Tuning an antibody against an OmpR/PhoB-type domain

The starting design is an antibody Fv that sits across helices, strands and loops of an OmpR/PhoB-type domain-containing protein from Enterobacterales. All the structures here are modeled, so read every effect on binding as a prediction.

Target: MMERNLFGFIIDNDIQLDIANKRLVRINSLSPDKLVLFSAVTLNDAMMRLLVFLLLQHGNGEELSKNEILKKVWDDNHYSSSSQKLWQTVKELRLRLSAIGLPHDFIVNVRGSGYTLNNPVVTPLFYE

Starting design: VH: QVQLVQSGAEVKKPGASVKVSCKASGYTFTQYLMEWVRQAPRQGLEWMGEIAPANGNTRLNQKFKDRVTMTRDTSTSTVYMELSSLRSEDTAVYYCARDGDGTDGEYWGQGTLVTVSS VL: DIVMTQTPLSLSVTPGQPASISCRSSQSFPESLIVIELYWYLHKPGQPPQLLIYEASNRFSGVPDRFSGSGSGTDFTLKISRVEAEDVGVYYCMQDSGKPYTFGGGTKVEIK

Predicted structure:
Amino acid sequence: MMERNLFGFIIDNDIQLDIANKRLVRINSLSPDKLVLFSAVTLNDAMMRLLVFLLLQHGNGEELSKNEILKKVWDDNHYSSSSQKLWQTVKELRLRLSAIGLPHDFIVNVRGSGYTLNNPVVTPLFYE
Amino acid sequence: QVQLVQSGAEVKKPGASVKVSCKASGYTFTQYLMEWVRQAPRQGLEWMGEIAPANGNTRLNQKFKDRVTMTRDTSTSTVYMELSSLRSEDTAVYYCARDGDGTDGEYWGQGTLVTVSS
Amino acid sequence: DIVMTQTPLSLSVTPGQPASISCRSSQSFPESLIVIELYWYLHKPGQPPQLLIYEASNRFSGVPDRFSGSGSGTDFTLKISRVEAEDVGVYYCMQDSGKPYTFGGGTKVEIK
Repeated sequence: MMERNLFGFIIDNDIQLDIANKRLVRINSLSPDKLVLFSAVTLNDAMMRLLVFLLLQHGNGEELSKNEILKKVWDDNHYSSSSQKLWQTVKELRLRLSAIGLPHDFIVNVRGSGYTLNNPVVTPLFYE
Repeated sequence: QVQLVQSGAEVKKPGASVKVSCKASGYTFTQYLMEWVRQAPRQGLEWMGEIAPANGNTRLNQKFKDRVTMTRDTSTSTVYMELSSLRSEDTAVYYCARDGDGTDGEYWGQGTLVTVSS
Repeated sequence: DIVMTQTPLSLSVTPGQPASISCRSSQSFPESLIVIELYWYLHKPGQPPQLLIYEASNRFSGVPDRFSGSGSGTDFTLKISRVEAEDVGVYYCMQDSGKPYTFGGGTKVEIK
């Protein structure tokens, strides 16, 4: 984790993730495909931690194992982890991402790594 | 409702190539890797490689790297495996499989028998 | 490549009796892993392989509870508490901790 105070991300120049408020907000004009149902969606704590982790790893260029996702998102935050919890969290997160207009394959399944992002443009946002 | 349907059986001569198709339905095609596994009568199961339908990237078993090509067509939700320079040892049933690591389901195609004989 | 060694090569079982199949990895799965990517498959003639056990010990959906997996490090075991006629086939362990993914040599289970 960087020492700077991370507060969000811009995703594909279209959507802002607001970490403190656990919210995704569309910041640009609607896509020509007109599949966007909402201009904002809320995430729960597990979905937020998972999405932040995936976005950070994408920016760092590192491949992560399923074991590392379970460790960083649950065990290091003092929650019990399991492959089923990860699967459920991804399922719910996909629904939120689709609702704000991100593609169905924004999160992709990989054997051995669990899950990764399908090549988004990601800009981390810092205080100071 | 997830379904993987493979192309039909093939008979080939040594030195030829074979291209097996696997058409996916019932899920978001680009969300999951597709695996290729074969089973020869005198050998057990053998992993050949995998393809990421989202971008076409592959990871191939080094044993086959110079003879196997994996591709996909996202408009038809179909993956392809082509094996060249066929030998009698390549006689096998070839399977595609969408792997969800046990917690996200696991689905296999029906298999494609490839027979290599002179 | 990680070599997966299965024993026995074949097993003839009286219906209703237990069976046990061993799988040994040429490389150890570290104790620090939260999940162990070790799988058990059953391959019946004329059908694709069926997943039985994932993560060394978790039964896949729809698999009868007479099947159980255990093990750690290099040594893994599949047990069938009461073999039935439908359990006939070739059993494979498989690892996907390292590329290439590798299967064990198989264990043929028959009813006598």

Binder residues carry a VH or VL prefix, target residues have none, and numbering is sequential along each chain. VH CDR-H1 lies along the stretch from H104 to V110, while VL CDR-L1 rests on the helix bearing K66 and N67. Both chains reach R111. Each design is compared with the best so far, called the reference.

The first mutation, VL I34E, replaces an isoleucine that rests against L70 and K71 and hydrogen-bonds to N67 through its backbone. Predicted binding moves sharply downward. The variant cannot be placed reliably on the target, but burying a charge beside nonpolar L70 is a plausible cost.

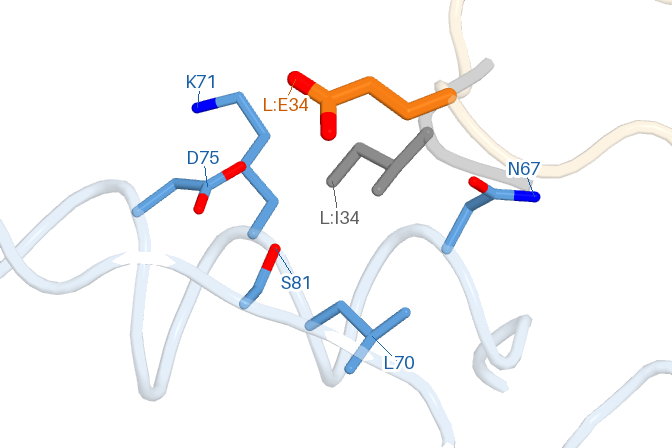
VL I34E laid onto the earlier pose near N67, L70, K71, D75 and S81, with the old side chain gray, the new one orange and target residues blue. In every panel, a dashed line is a polar contact in that particular model; only those that persist from model to model count as bonds in the text.

VL Y101F removes the hydroxyl from a CDR-L3 tyrosine lying against R111. This variant is predicted to bind about as well as the reference, which stays. The ring still meets R111, and VL K99 gains a hydrogen bond to that residue's backbone, so the hydroxyl seems dispensable here.

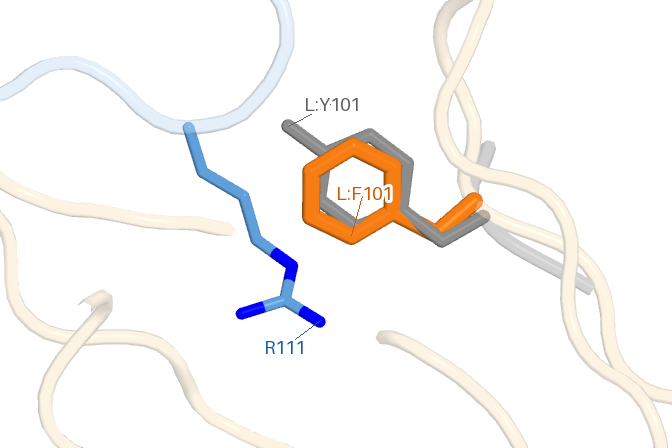
VL Y101F beside R111.

VH L33A shortens a CDR-H1 leucine that touches V110. The predicted verdict is improved binding, and this design becomes the reference. The alanine forms a backbone-to-backbone hydrogen bond with N109, suggesting that a small side chain lets the loop settle against the target strand. Elsewhere, VH D101 trades its K66 salt bridge for contacts with W87 and Y115.

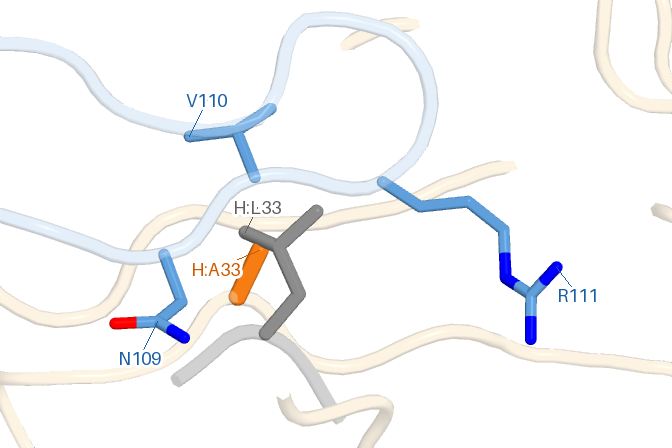
VH L33A with N109, V110 and R111.

VH D99E lengthens a CDR-H3 aspartate that forms a salt bridge with R111. Predicted binding shows no clear movement, and the mutation is set aside. Glutamate makes the same bridge, so the flexible arginine apparently accommodates either length.

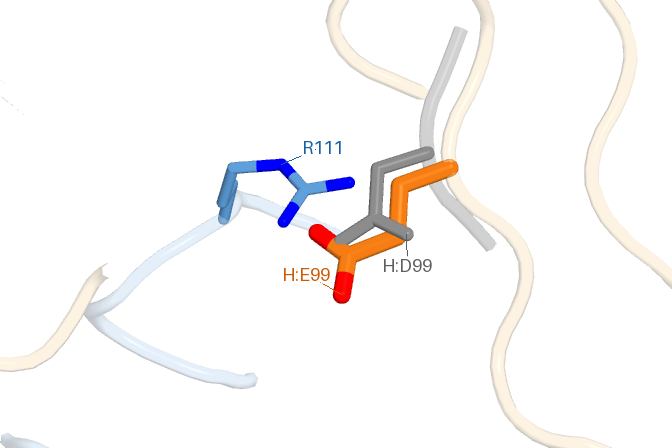
VH D99E next to R111.

VL L33Q puts a polar amide in place of a CDR-L1 leucine that leans on N67. The variant is expected to bind much like the reference and is not kept. Glutamine leans on N67 too, so this contact probably does not need a hydrophobic side chain.

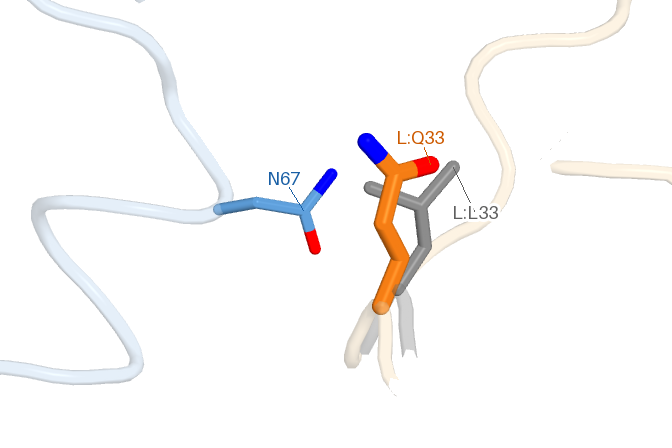
VL L33Q beside N67.

VL E55D shortens a CDR-L2 glutamate that pairs with K66 and hydrogen-bonds to S83. The computed verdict is steady binding, leaving the reference in place. Aspartate preserves both interactions, although VL E37 loses its own salt bridge to K66. Reach seems to matter little between these acids.

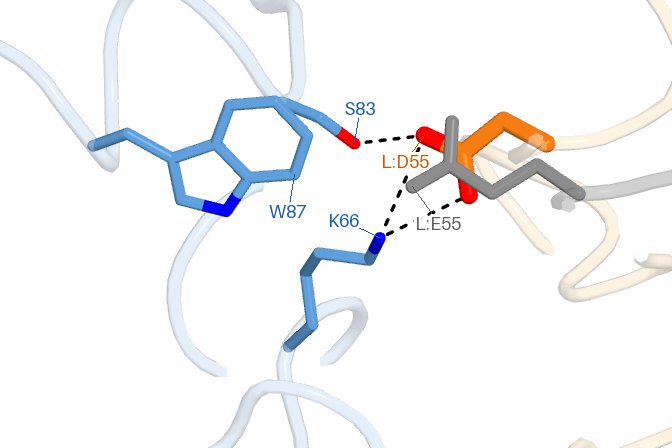
VL E55D with K66, S83 and W87.

The next design combines VH A54P, VH D99E and VL I34P. The CDR-H2 alanine only grazes D105, V108 and N118, the aspartate pairs with R111, and the isoleucine meets N67, L70 and K71. Predicted binding moves upward, and all three mutations enter the reference.

VH P54 now rests on D105 and N118, while VH E99 touches R111 without a salt bridge. VL P34 lies against N67, L70 and K71 but gives up the backbone hydrogen bond. The prolines may stiffen their loops in useful shapes, though no single mutation can take the credit.

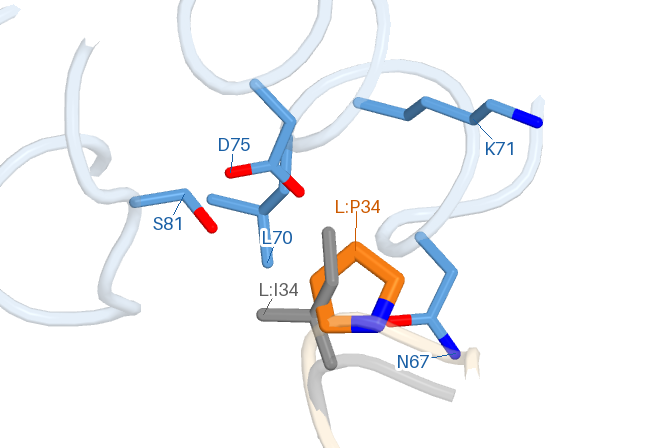
VL I34P with N67, L70, K71, D75 and S81.

VH Y32L replaces a CDR-H1 tyrosine that lies against N109. This variant is predicted to bind less avidly than the reference. Leucine still touches N109, and salt bridges return elsewhere, so the contacts do not explain the decline. A flat ring may support the loop better.

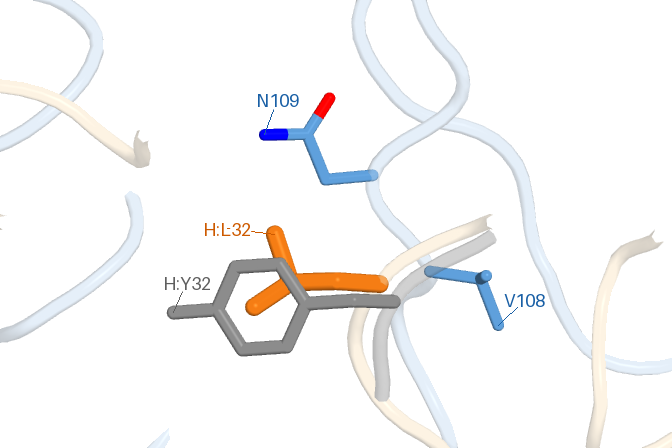
VH Y32L near V108 and N109.

VH G102P constrains a CDR-H3 glycine that just brushes W87. The predicted verdict is steady binding, and glycine stays. Proline makes no lasting contact with the target, which suggests that this position contributes little directly.

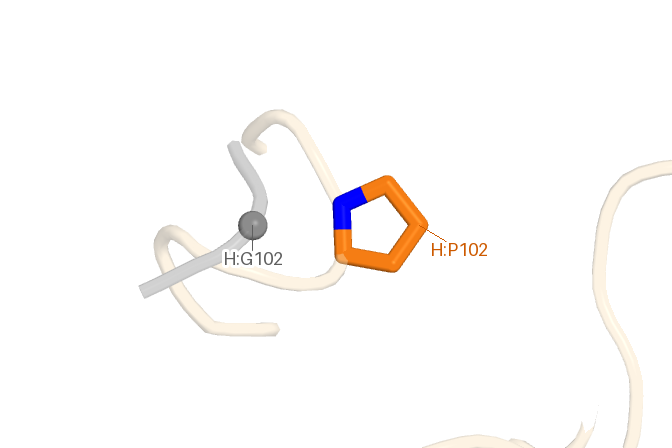
VH G102P, with the old binder laid onto the new pose and no target residue close enough to draw.

VH D101F replaces a CDR-H3 aspartate that touches W87 and hydrogen-bonds to N109. Predicted binding stays level, so the reference holds. The ring spreads across K66, W87, G114 and Y115 but cannot make that hydrogen bond. Broader packing may simply offset the lost polar interaction.

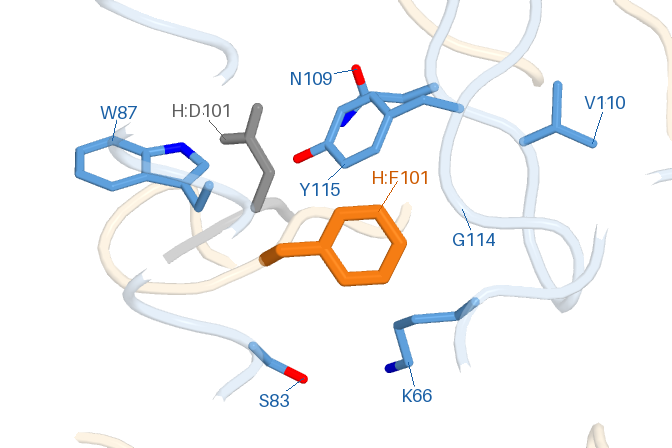
VH D101F among K66, S83, W87, N109, V110, G114 and Y115.

VH Y32F, VL V35Y and VL Y39W arrive together. The VH tyrosine touches N109, the valine meets L70 and bonds to N67 through its backbone, and the VL tyrosine skims R111. The variant is expected to bind far less avidly than the reference.

VH F32 and VL W39 make much the same contacts as their predecessors. VL Y35 adds hydrogen bonds to the backbones of S81 and S82, while VL P34 loses touch with K71. Extra bulk may unseat CDR-L1, but the mutations' effects cannot be separated.

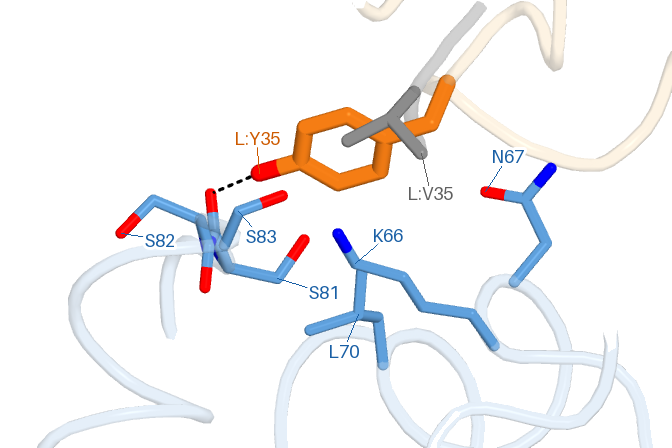
VL V35Y with K66, N67, L70, S81, S82 and S83.

VL N58S changes a CDR-L2 asparagine with no persistent target contact. The computed verdict is unchanged binding, and the mutation is dropped. Serine also stays clear of the target, which probably explains the indifference.

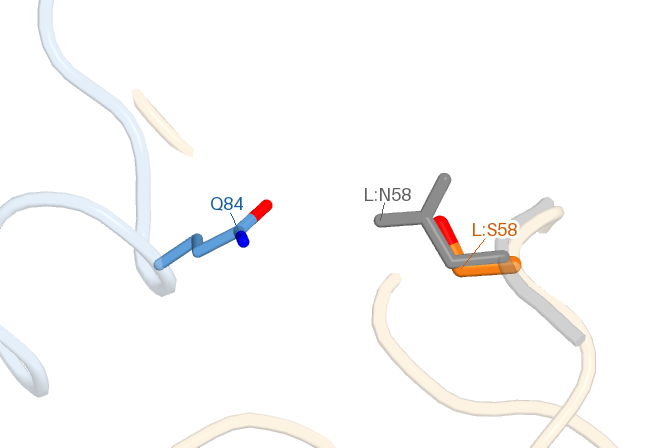
VL N58S with Q84.

VH Q31D replaces a CDR-H1 glutamine that lies against R94 and H104, hydrogen-bonds to the H104 backbone and pairs its own backbone with that of N109. Predicted binding heads steeply downward. Aspartate keeps the N109 bond, hydrogen-bonds to H104 and even forms a salt bridge with R94, so the contacts offer no obvious cause. Stripping water from a short, charged side chain may cost more than the bridge repays.

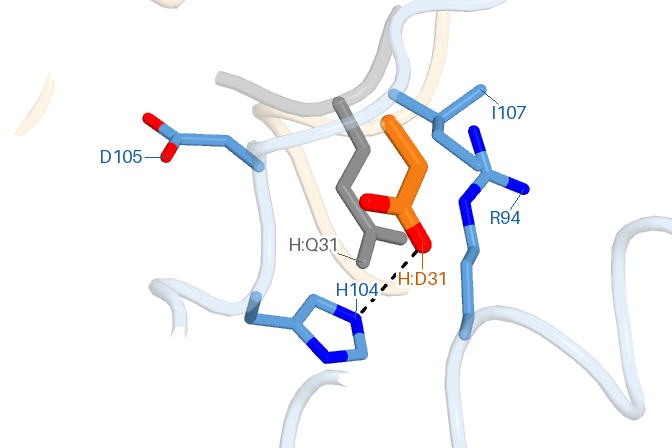
VH Q31D with R94, H104, D105 and I107.

Another design joins VH A33M, VH E50K and VL M94G. The alanine bonds to the N109 backbone and touches V110, the CDR-H2 glutamate grazes V110 and R111, and the CDR-L3 methionine just reaches R111. This variant is expected to bind far more weakly than the reference.

VH M33 touches V110 but lacks the backbone bond, as leucine did. VH K50 brings positive charge near R111, VL G94 makes no stable contact, and VH E106 loses its R111 salt bridge. Crowding and repulsion are both plausible, though neither is isolated.

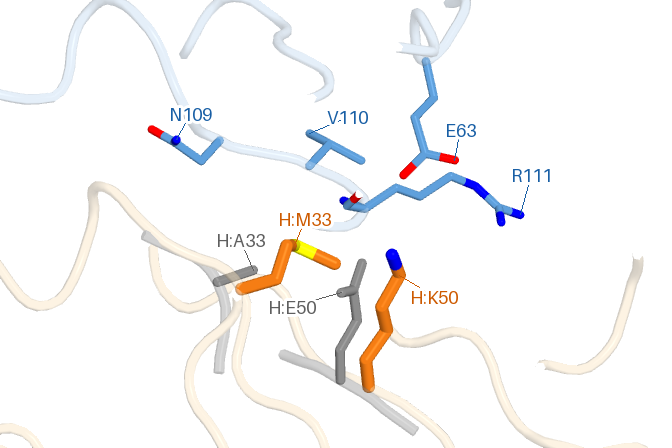
VH A33M and VH E50K with E63, N109, V110 and R111.

VL Y101H alters the tyrosine that, in the current reference, both rests on R111 and hydrogen-bonds to its backbone. The predicted verdict is worsened binding. Histidine stays against R111 without that bond, and VL Y41 also loses its hydrogen bond to the arginine. The smaller, more polar ring is probably a poorer surface for a cation.

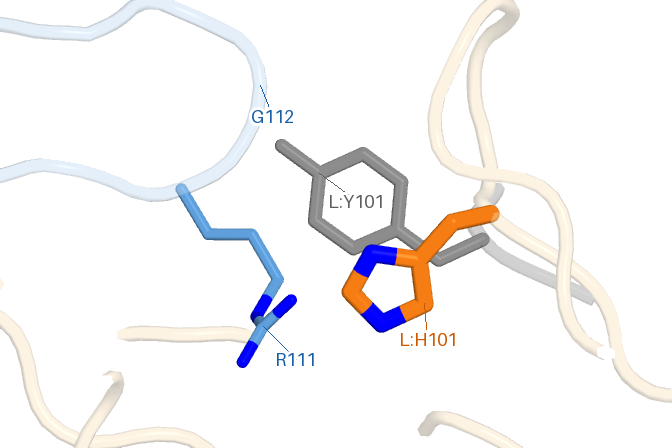
VL Y101H beside R111 and G112.

VL Y101F now returns, removing the hydroxyl from that same tyrosine at R111. Predicted binding moves upward, making this design the reference. Phenylalanine covers R111 and G112, and VH E99 picks up a hydrogen bond to the R111 backbone. The mutation made little difference in the starting design, so its benefit seems to depend on the changes adopted since.

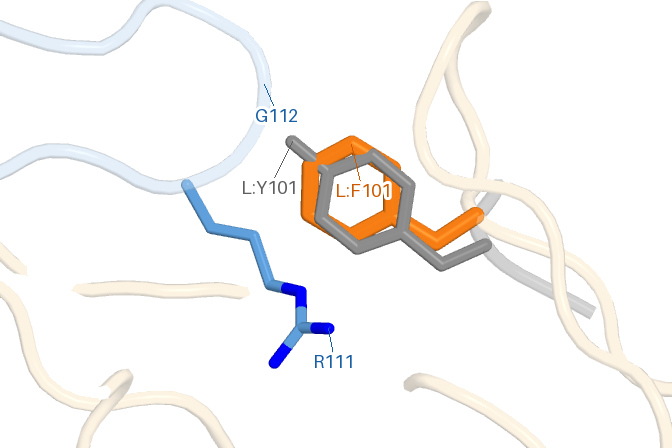
VL Y101F beside R111 and G112.

VH Q31M, VL V35I and VL F101A are tried together. The glutamine meets R94, H104 and N109, the valine meets K66, N67 and L70, and the phenylalanine covers R111 and G112. The variant is predicted to bind much less avidly than the reference.

VL I35 preserves the valine's contacts, while VH M31 adds D105 but loses the hydrogen bond to H104. VL A101 falls out of contact, and VL Y41 no longer bonds to R111. Uncovering the arginine is a reasonable suspect, although the other mutations may contribute.

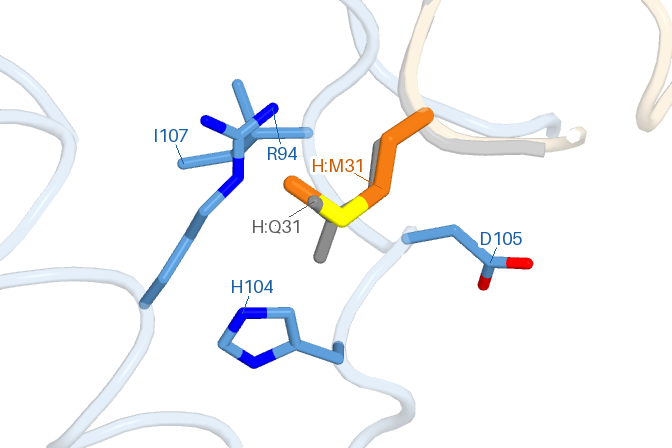
VH Q31M with R94, H104, D105 and I107.

The best design overall carries VH L33A, VH A54P, VH D99E, VL I34P and VL Y101F. It is predicted to bind far better than the start, with a confidently modeled interface.

Final design: VH: QVQLVQSGAEVKKPGASVKVSCKASGYTFTQYAMEWVRQAPRQGLEWMGEIAPPNGNTRLNQKFKDRVTMTRDTSTSTVYMELSSLRSEDTAVYYCAREGDGTDGEYWGQGTLVTVSS VL: DIVMTQTPLSLSVTPGQPASISCRSSQSFPESLPVIELYWYLHKPGQPPQLLIYEASNRFSGVPDRFSGSGSGTDFTLKISRVEAEDVGVYYCMQDSGKPFTFGGGTKVEIK

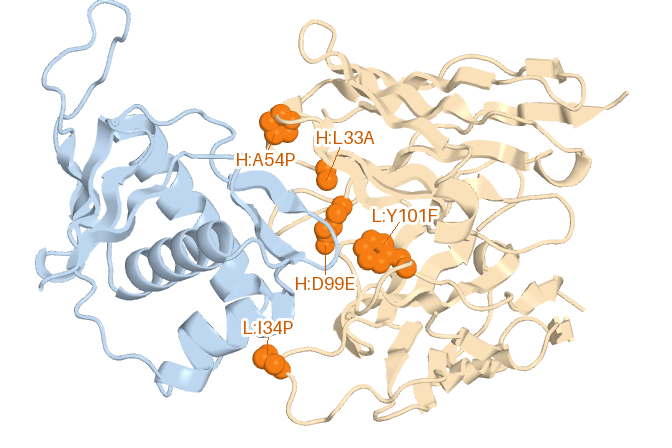
The whole final complex, with the target pale blue, the binder pale orange and side chains that differ from the start as orange spheres.

The predictions favor a binder that surrounds R111 with acidic and aromatic side chains. VL D96 and VH E106 supply salt bridges, VH E99 and VL Y41 add hydrogen bonds, and VL F101 provides the ring. Along the N109 strand, they favor glutamine at VH 31, tyrosine at VH 32 and a small alanine at VH 33, which appears to let the backbones pair.

Against the helix carrying L70, compact nonpolar residues suit VL 34 and VL 35, and either acid at VL 55 serves K66. Prolines at VL 34 and VH 54 are favored as part of a combination with VH E99. The predictions argue against an acid at VL 34 or VH 31, leucine at VH 32 and histidine at VL 101. Less certainly, they also warn against extra bulk in CDR-L1 and positive charge beside R111.